Biochemist: Our target is the squalene synthase HpnD from Verrucomicrobiota, and the binder is a nanobody.

Target sequence: MSDCSPEEITKKSKSNLAFALYGLPKKRRTDMVTFYAFCRIVDDLADETEKPKKEREAELLRWKNGIENGFSSPNEIQLRIEDLINRHGIERELFIDLIRGMEMDLNGEAYETFDDLKLYCYRVASVVGLISLKLFGANFERSMDYAINLGYALQLTNIIRDLAEDYSLGRVYLPHEEIVSFGLSNNTLVESSGSKSFLELMKFQAERADVFYNIANEKLPPEDFRALKTARSMGKIYRSLLTKMKKDNFRVVEKRYRINSFKKIFLMIVS

Starting design: DVQLQASGGGSVQAGGSLRLSCVASQNLSSFKFSGWYRQVPGSQRERVALIAPYATDYAGSVEGRFTISRDNAKNSIYLQMNNLKPEDSAVYYCRAYFVNDYWGQGTQVTVSS

How does it sit?

Structural biologist: All the structures and binding outcomes here are computed predictions, not measured results. Numbering is sequential along each chain, without an antibody scheme. Residues we mention from 112 upward are the target's, and lower ones are the binder's.

The binder's K32, F33, P53 and F98 gather around target F204, with K32 also forming a salt bridge to E207. In CDR3, R95 and Y97 engage target E177, while V99 lies against R208, V211 and F212.

Biochemist: The first step combines Y54→N, R95→M and D101→E. Y54, in CDR2, touches target F182 and hydrogen-bonds to E200, R95 pairs with E177, and D101 sits near the like-charged D115. What happens?

Structural biologist: The variant ranks far worse, with no reliable placement on the target. Methionine cannot form the salt bridge and glutamate keeps the negative charge, which may both matter, but no swap is isolated.

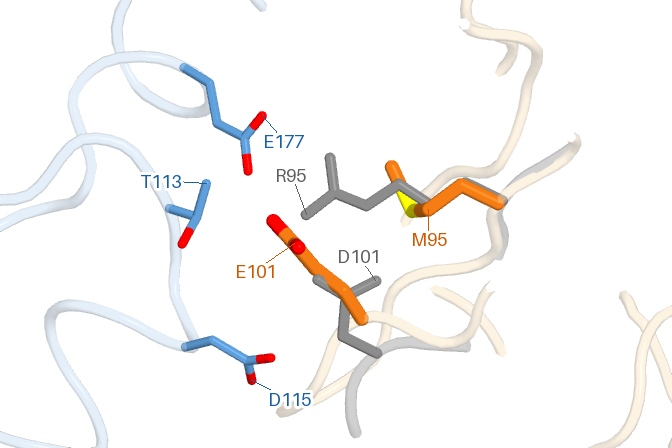
D101→E and R95→M, overlaid on the earlier pose near T113, D115 and E177, with old side chains gray, new ones orange and target residues blue. Throughout, dashed lines are the polar contacts of just the one model drawn; only those that persist from model to model count as bonds in the text.

Biochemist: From the starting design again, what about Y54→K, V99→I and D101→G? Besides its packing, V99 makes a backbone hydrogen bond to target K118.

Structural biologist: This is computed to be favorable and becomes the working design. K54 still touches F182 and E200, without the hydrogen bond. I99 keeps K118, V211 and F212, and G101 only grazes D115. Binder R95 gains T113, while framework Y37 bonds to E177 and R47 pairs with E112. Removing an acid beside D115 plausibly relieves repulsion, though the three swaps share the credit.

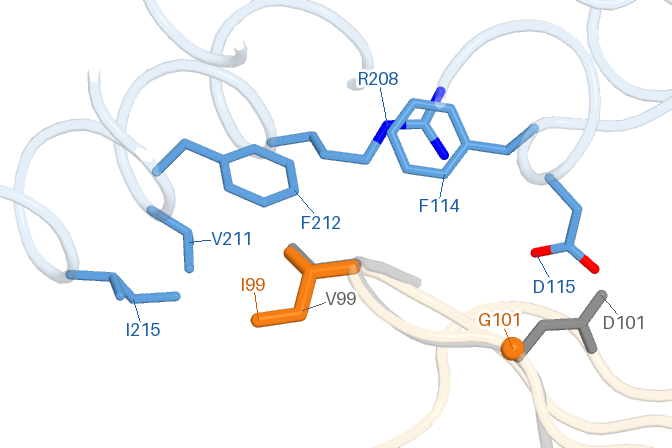
V99→I and D101→G beside target D115, R208, V211 and F212.

Biochemist: F33, in CDR1, now rests on target E178 and F204. How does F33→R fare?

Structural biologist: It ranks worse. Arginine moves to F182 and hydrogen-bonds to S181, while binder P53 loses F182 and F204. The phenyl ring probably seats this region better than a flexible, charged chain.

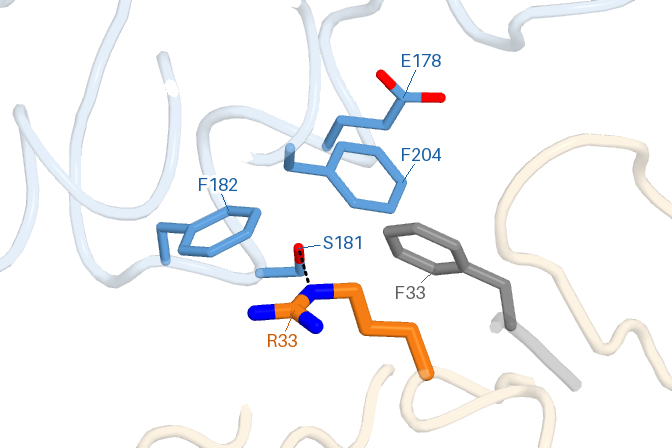
F33→R among target E178, S181, F182 and F204.

Biochemist: Take L50→V, Y97→R and G101→S. L50 and G101 make only glancing contact, whereas Y97 touches target F114 and hydrogen-bonds to E177 and E178.

Structural biologist: That step is computed to be unfavorable. V50 and S101 stay marginal. R97 forms salt bridges with both glutamates, but binder Y37 loses E177 and R47 loses E112. The new pairs may not repay the lost framework contacts.

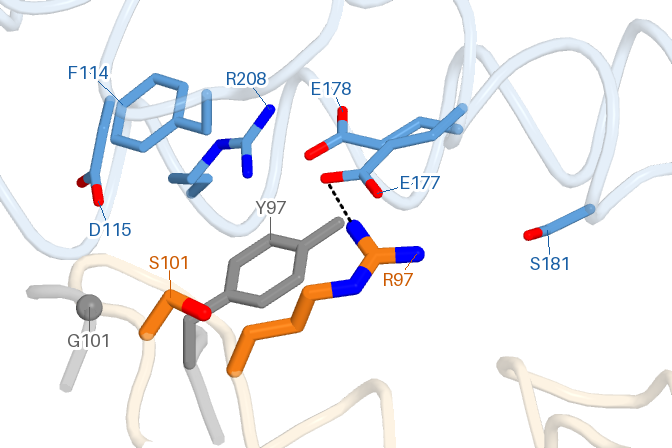
Y97→R and G101→S near target F114, D115, E177 and E178.

Biochemist: N100 hydrogen-bonds to target K118. What does N100→Y do?

Structural biologist: The design ranks worse. Tyrosine merely brushes K118 and I215, so it likely gives up a useful polar bond for little packing.

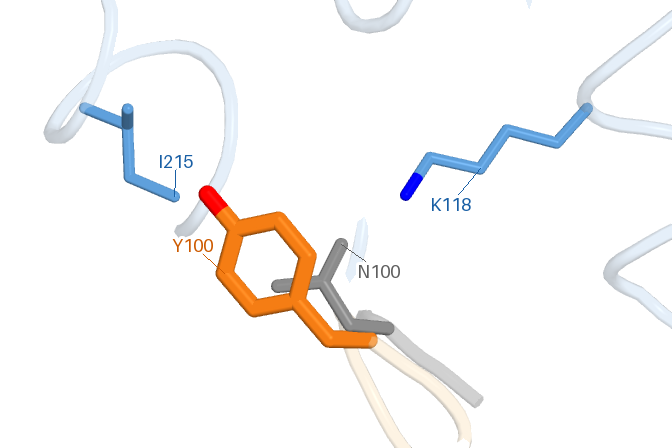
N100→Y beside target K118 and I215.

Biochemist: And F33→Y, adding a hydroxyl to the ring against target E178 and F204?

Structural biologist: It is computed to be strongly unfavorable, and no dependable pose emerges. Perhaps the hydroxyl lacks room or a bonding partner, but there are no contacts to confirm that.

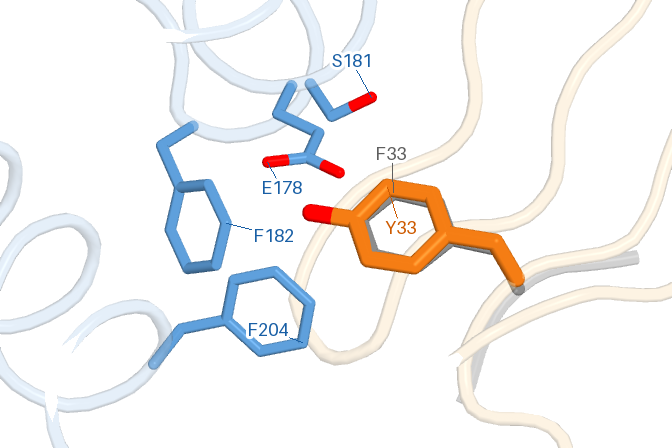
F33→Y with target E178, S181, F182 and F204.

Biochemist: Next come P53→S and R95→K. The proline lies on target F182 and F204, and the arginine now touches T113 and bridges D115 and E177.

Structural biologist: Together they rank worse. S53 has no lasting contact, and K95 pairs only with D115. Arginine's broad guanidinium group may span two acids better than lysine's amine, although losing the proline's packing could also contribute.

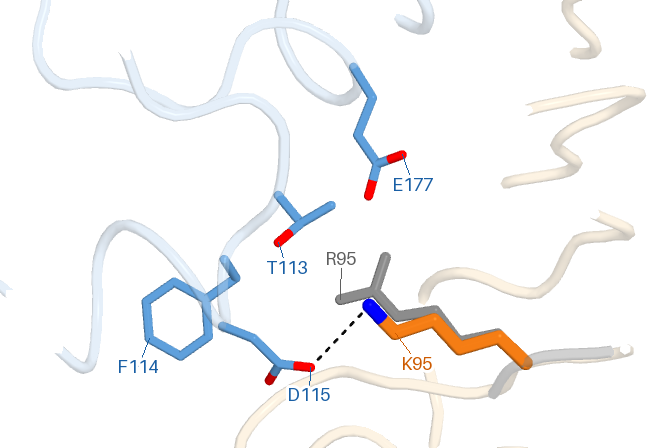
R95→K near target T113, D115 and E177.

Biochemist: What of A55→L, R95→Y and F98→W? A55 skims target S181, R95 holds those two acids, and F98 lies against F204, E207, R208 and V211.

Structural biologist: That ranks far worse and cannot be placed with confidence. The lost charge or the added bulk could be responsible.

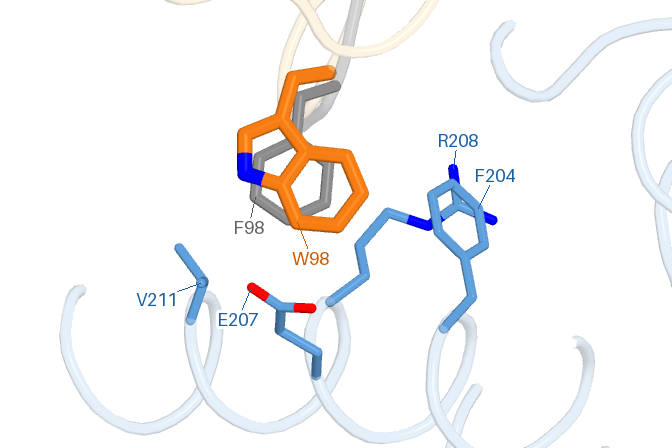
F98→W beside target F204, E207, R208 and V211.

Biochemist: Suppose R95→Y comes instead with F98→L and A52→T, where the CDR2 alanine just reaches target S181.

Structural biologist: The combination is computed to be strongly unfavorable, again without a trustworthy pose. The shared R95→Y is a suspect, but its companions prevent a verdict.

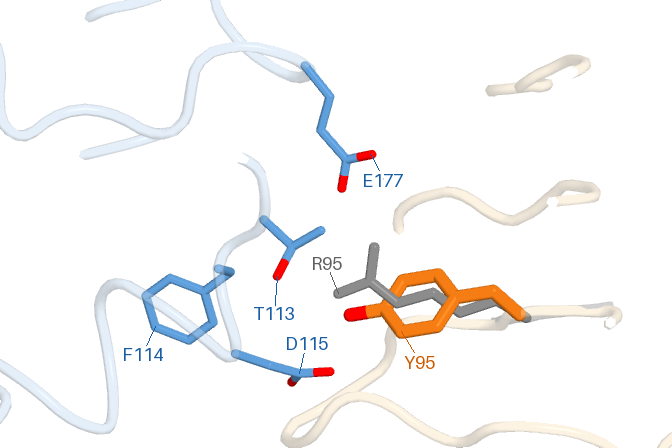
R95→Y, overlaid on the earlier pose near target T113, D115 and E177.

Biochemist: How about I99→Y and G101→N? I99 contacts target K118, V211 and F212, and G101 hardly meets D115.

Structural biologist: They rank worse. Y99 adds R208 and I215, and N101 hydrogen-bonds to D115, but binder R95 loses T113 and D115, and R47 loses E112. The local gains seem to come at the expense of salt bridges.

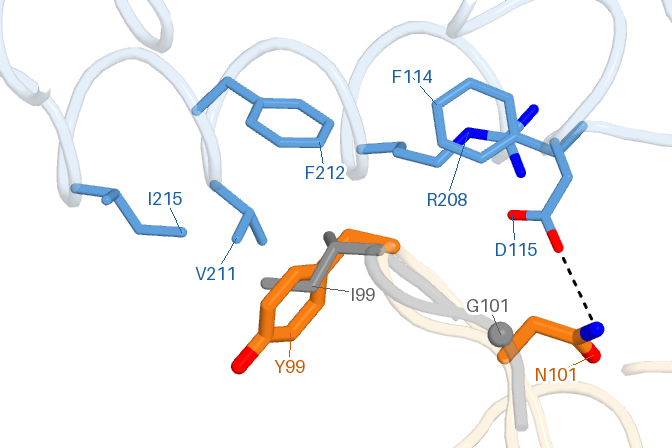
I99→Y and G101→N near target D115, R208, V211, F212 and I215.

Biochemist: Now S34→M, at a position without steady contact, joins two reversions: K54→Y beside target F182 and E200, and I99→V beside V211 and F212.

Structural biologist: This step is computed to be unfavorable. M34 remains uninvolved, Y54 regains its E200 hydrogen bond, and V99 regains R208. Binder R47 trades its E112 salt bridge for a bond to the E177 backbone, a possible cost that I can't assign to one swap.

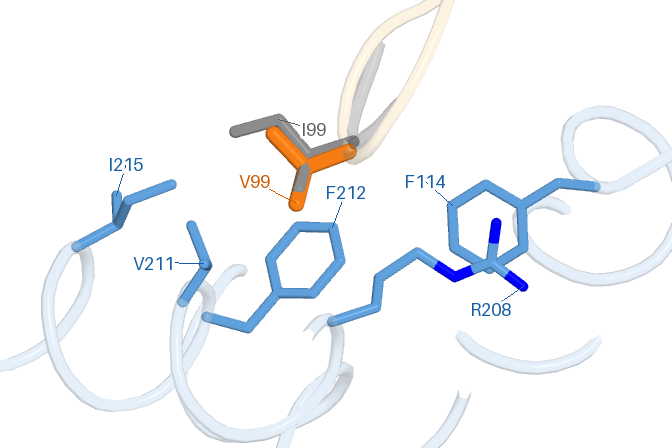
I99→V with target R208, V211 and F212.

Biochemist: Consider F33→L, R95→E and I99→S. These alter the ring on target E178 and F204, the bridge to D115 and E177, and the packing on V211 and F212.

Structural biologist: The result ranks far worse, with no credible docking. An acid between two acids should be repelled, and the smaller side chains probably sacrifice packing too.

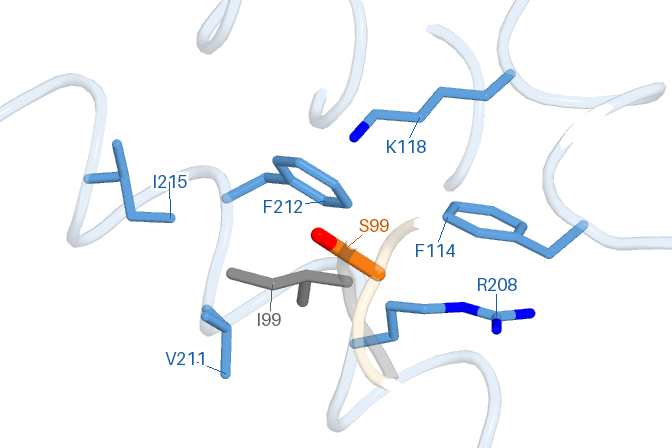
I99→S, overlaid on the earlier pose near target K118, V211 and F212.

Biochemist: What about A52→Q, at the edge of target S181, with F98→N, replacing the ring on F204, E207, R208 and V211?

Structural biologist: They are computed to be strongly unfavorable, leaving the pose uncertain. Glutamine might crowd CDR2, but the effects can't be separated.

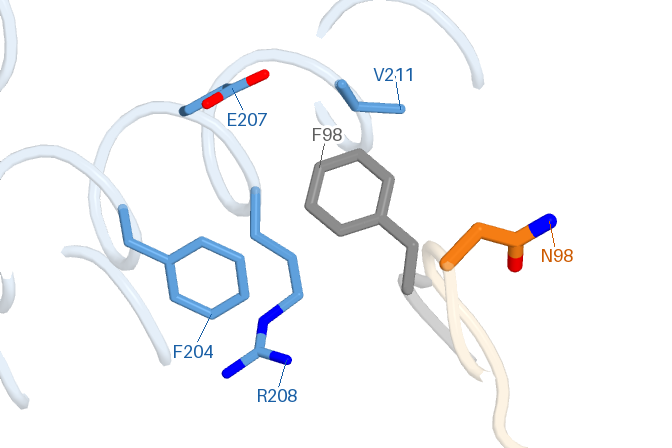
F98→N, overlaid on the earlier pose near target F204, E207, R208 and V211.

Biochemist: Then Y97→A and F98→D? That replaces the same ring, plus the tyrosine contacting target F114, E177 and E178.

Structural biologist: The pair ranks better, and both enter the working design. A97 has no stable contact, and D98 makes a backbone hydrogen bond to R208. Binder I99 shifts onto F204, E207 and R208 while keeping V211. Y37 gains E112 and F33 gains S181, although K32 loses its salt bridge and P53 its packing. Removing two rings may let the binder settle differently, and aspartate may suit the nearby positive R208. Neither swap earns the credit alone.

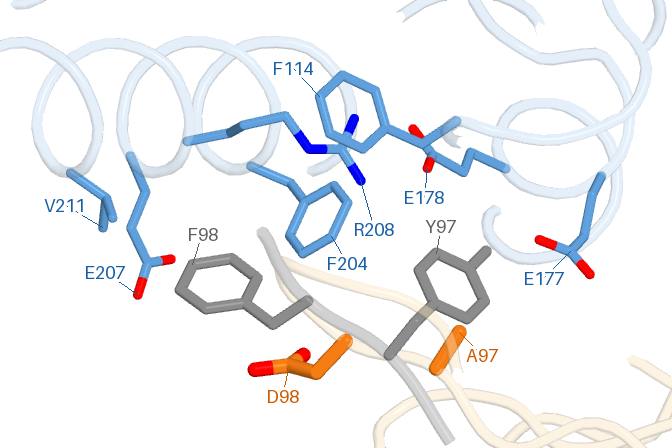
Y97→A and F98→D among target E177, E178, F204 and R208.

Biochemist: On that design, take A55→Y, A97→K and I99→H. A55 rests on target S181, A97 is free, and I99 occupies its new spot around R208.

Structural biologist: This is computed to be unfavorable. Y55 reaches F182, G183 and S197, and H99 bonds to the F204 backbone. K97 pairs with E178 but approaches the positive R208, and binder R95 loses D115. That repulsion and the lost bridge may outweigh the additions.

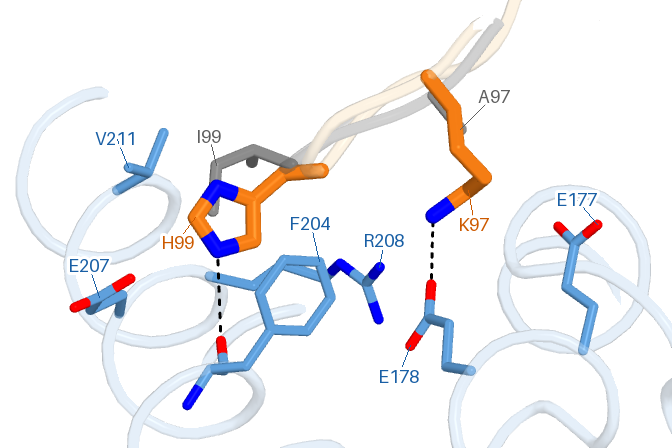
A97→K and I99→H near target E177, E178, F204 and R208.

Biochemist: And F33→Y, L50→Y and R95→T? F33 now touches target E177, E178 and S181, L50 touches E177, V180 and S181, and R95 still bridges D115 and E177.

Structural biologist: They rank far worse, and no convincing complex appears. F33→Y is already damaging alone in the earlier working design, and crowding at 50 or losing the arginine could compound that.

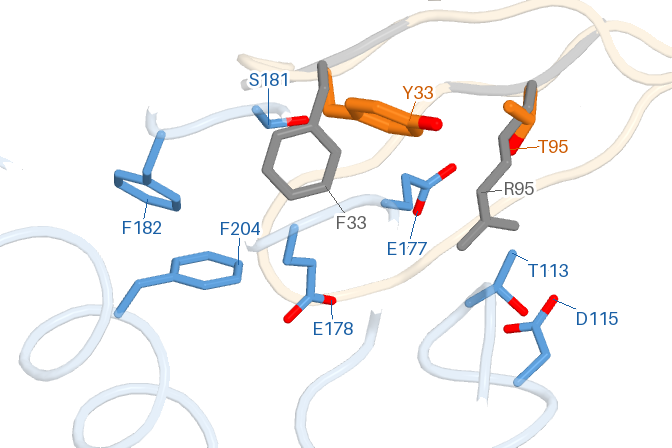
F33→Y and R95→T, overlaid on the earlier pose near target D115, E177, E178 and S181.

Biochemist: K32, in CDR1, currently leans on target F182 and F204. What does K32→R give?

Structural biologist: It is computed to be favorable and is kept. R32 retains F204, leaves F182 and restores the salt bridge to E207. Arginine's longer reach probably lets it pack and pair at once.

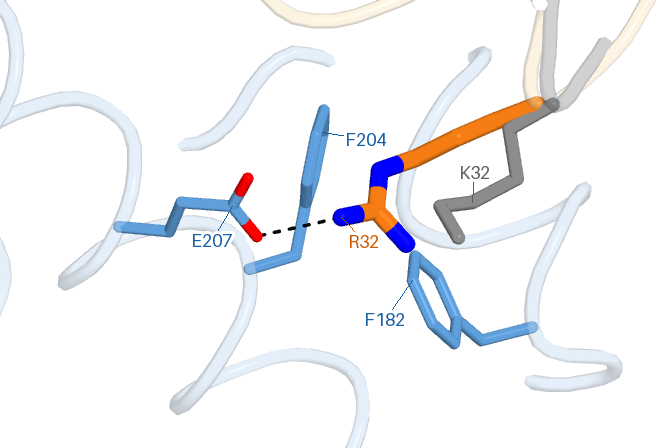
K32→R beside target F182, F204 and E207.

Biochemist: Which design is best overall?

Structural biologist: The one carrying K32→R, Y54→K, Y97→A, F98→D, V99→I and D101→G. It ranks far better than the start, and its interface is predicted with confidence.

Final design: DVQLQASGGGSVQAGGSLRLSCVASQNLSSFRFSGWYRQVPGSQRERVALIAPKATDYAGSVEGRFTISRDNAKNSIYLQMNNLKPEDSAVYYCRAADINGYWGQGTQVTVSS

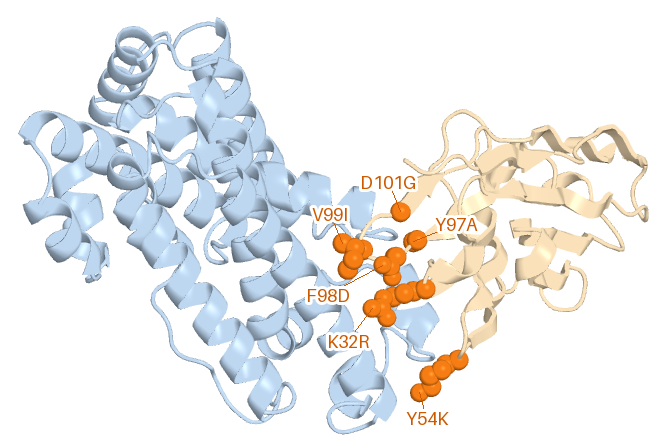
The final complex, with the target pale blue, the binder pale orange and side chains that differ from the start as orange spheres.

Biochemist: So what does this target want from a binder?

Structural biologist: The predictions favor arginines facing its acids: R32 at E207, R47 at E112, and R95 between D115 and E177. Every step replacing R95 ranks worse, though always alongside other swaps. They also favor phenylalanine at 33, against E177, E178 and S181, and asparagine over tyrosine at 100.

The preferred CDR3 has small residues at 97 and 101, aspartate at 98 near target R208, and isoleucine at 99 against V211, all supported only in combination. The binder's framework shares the interface, with Y37 bonding to E112 and E177, and W103 to D115.

The predictions argue against tyrosine or arginine at 33, probably against an acid beside target D115, and against larger CDR3 side chains that gain local contacts while disturbing the existing salt bridges.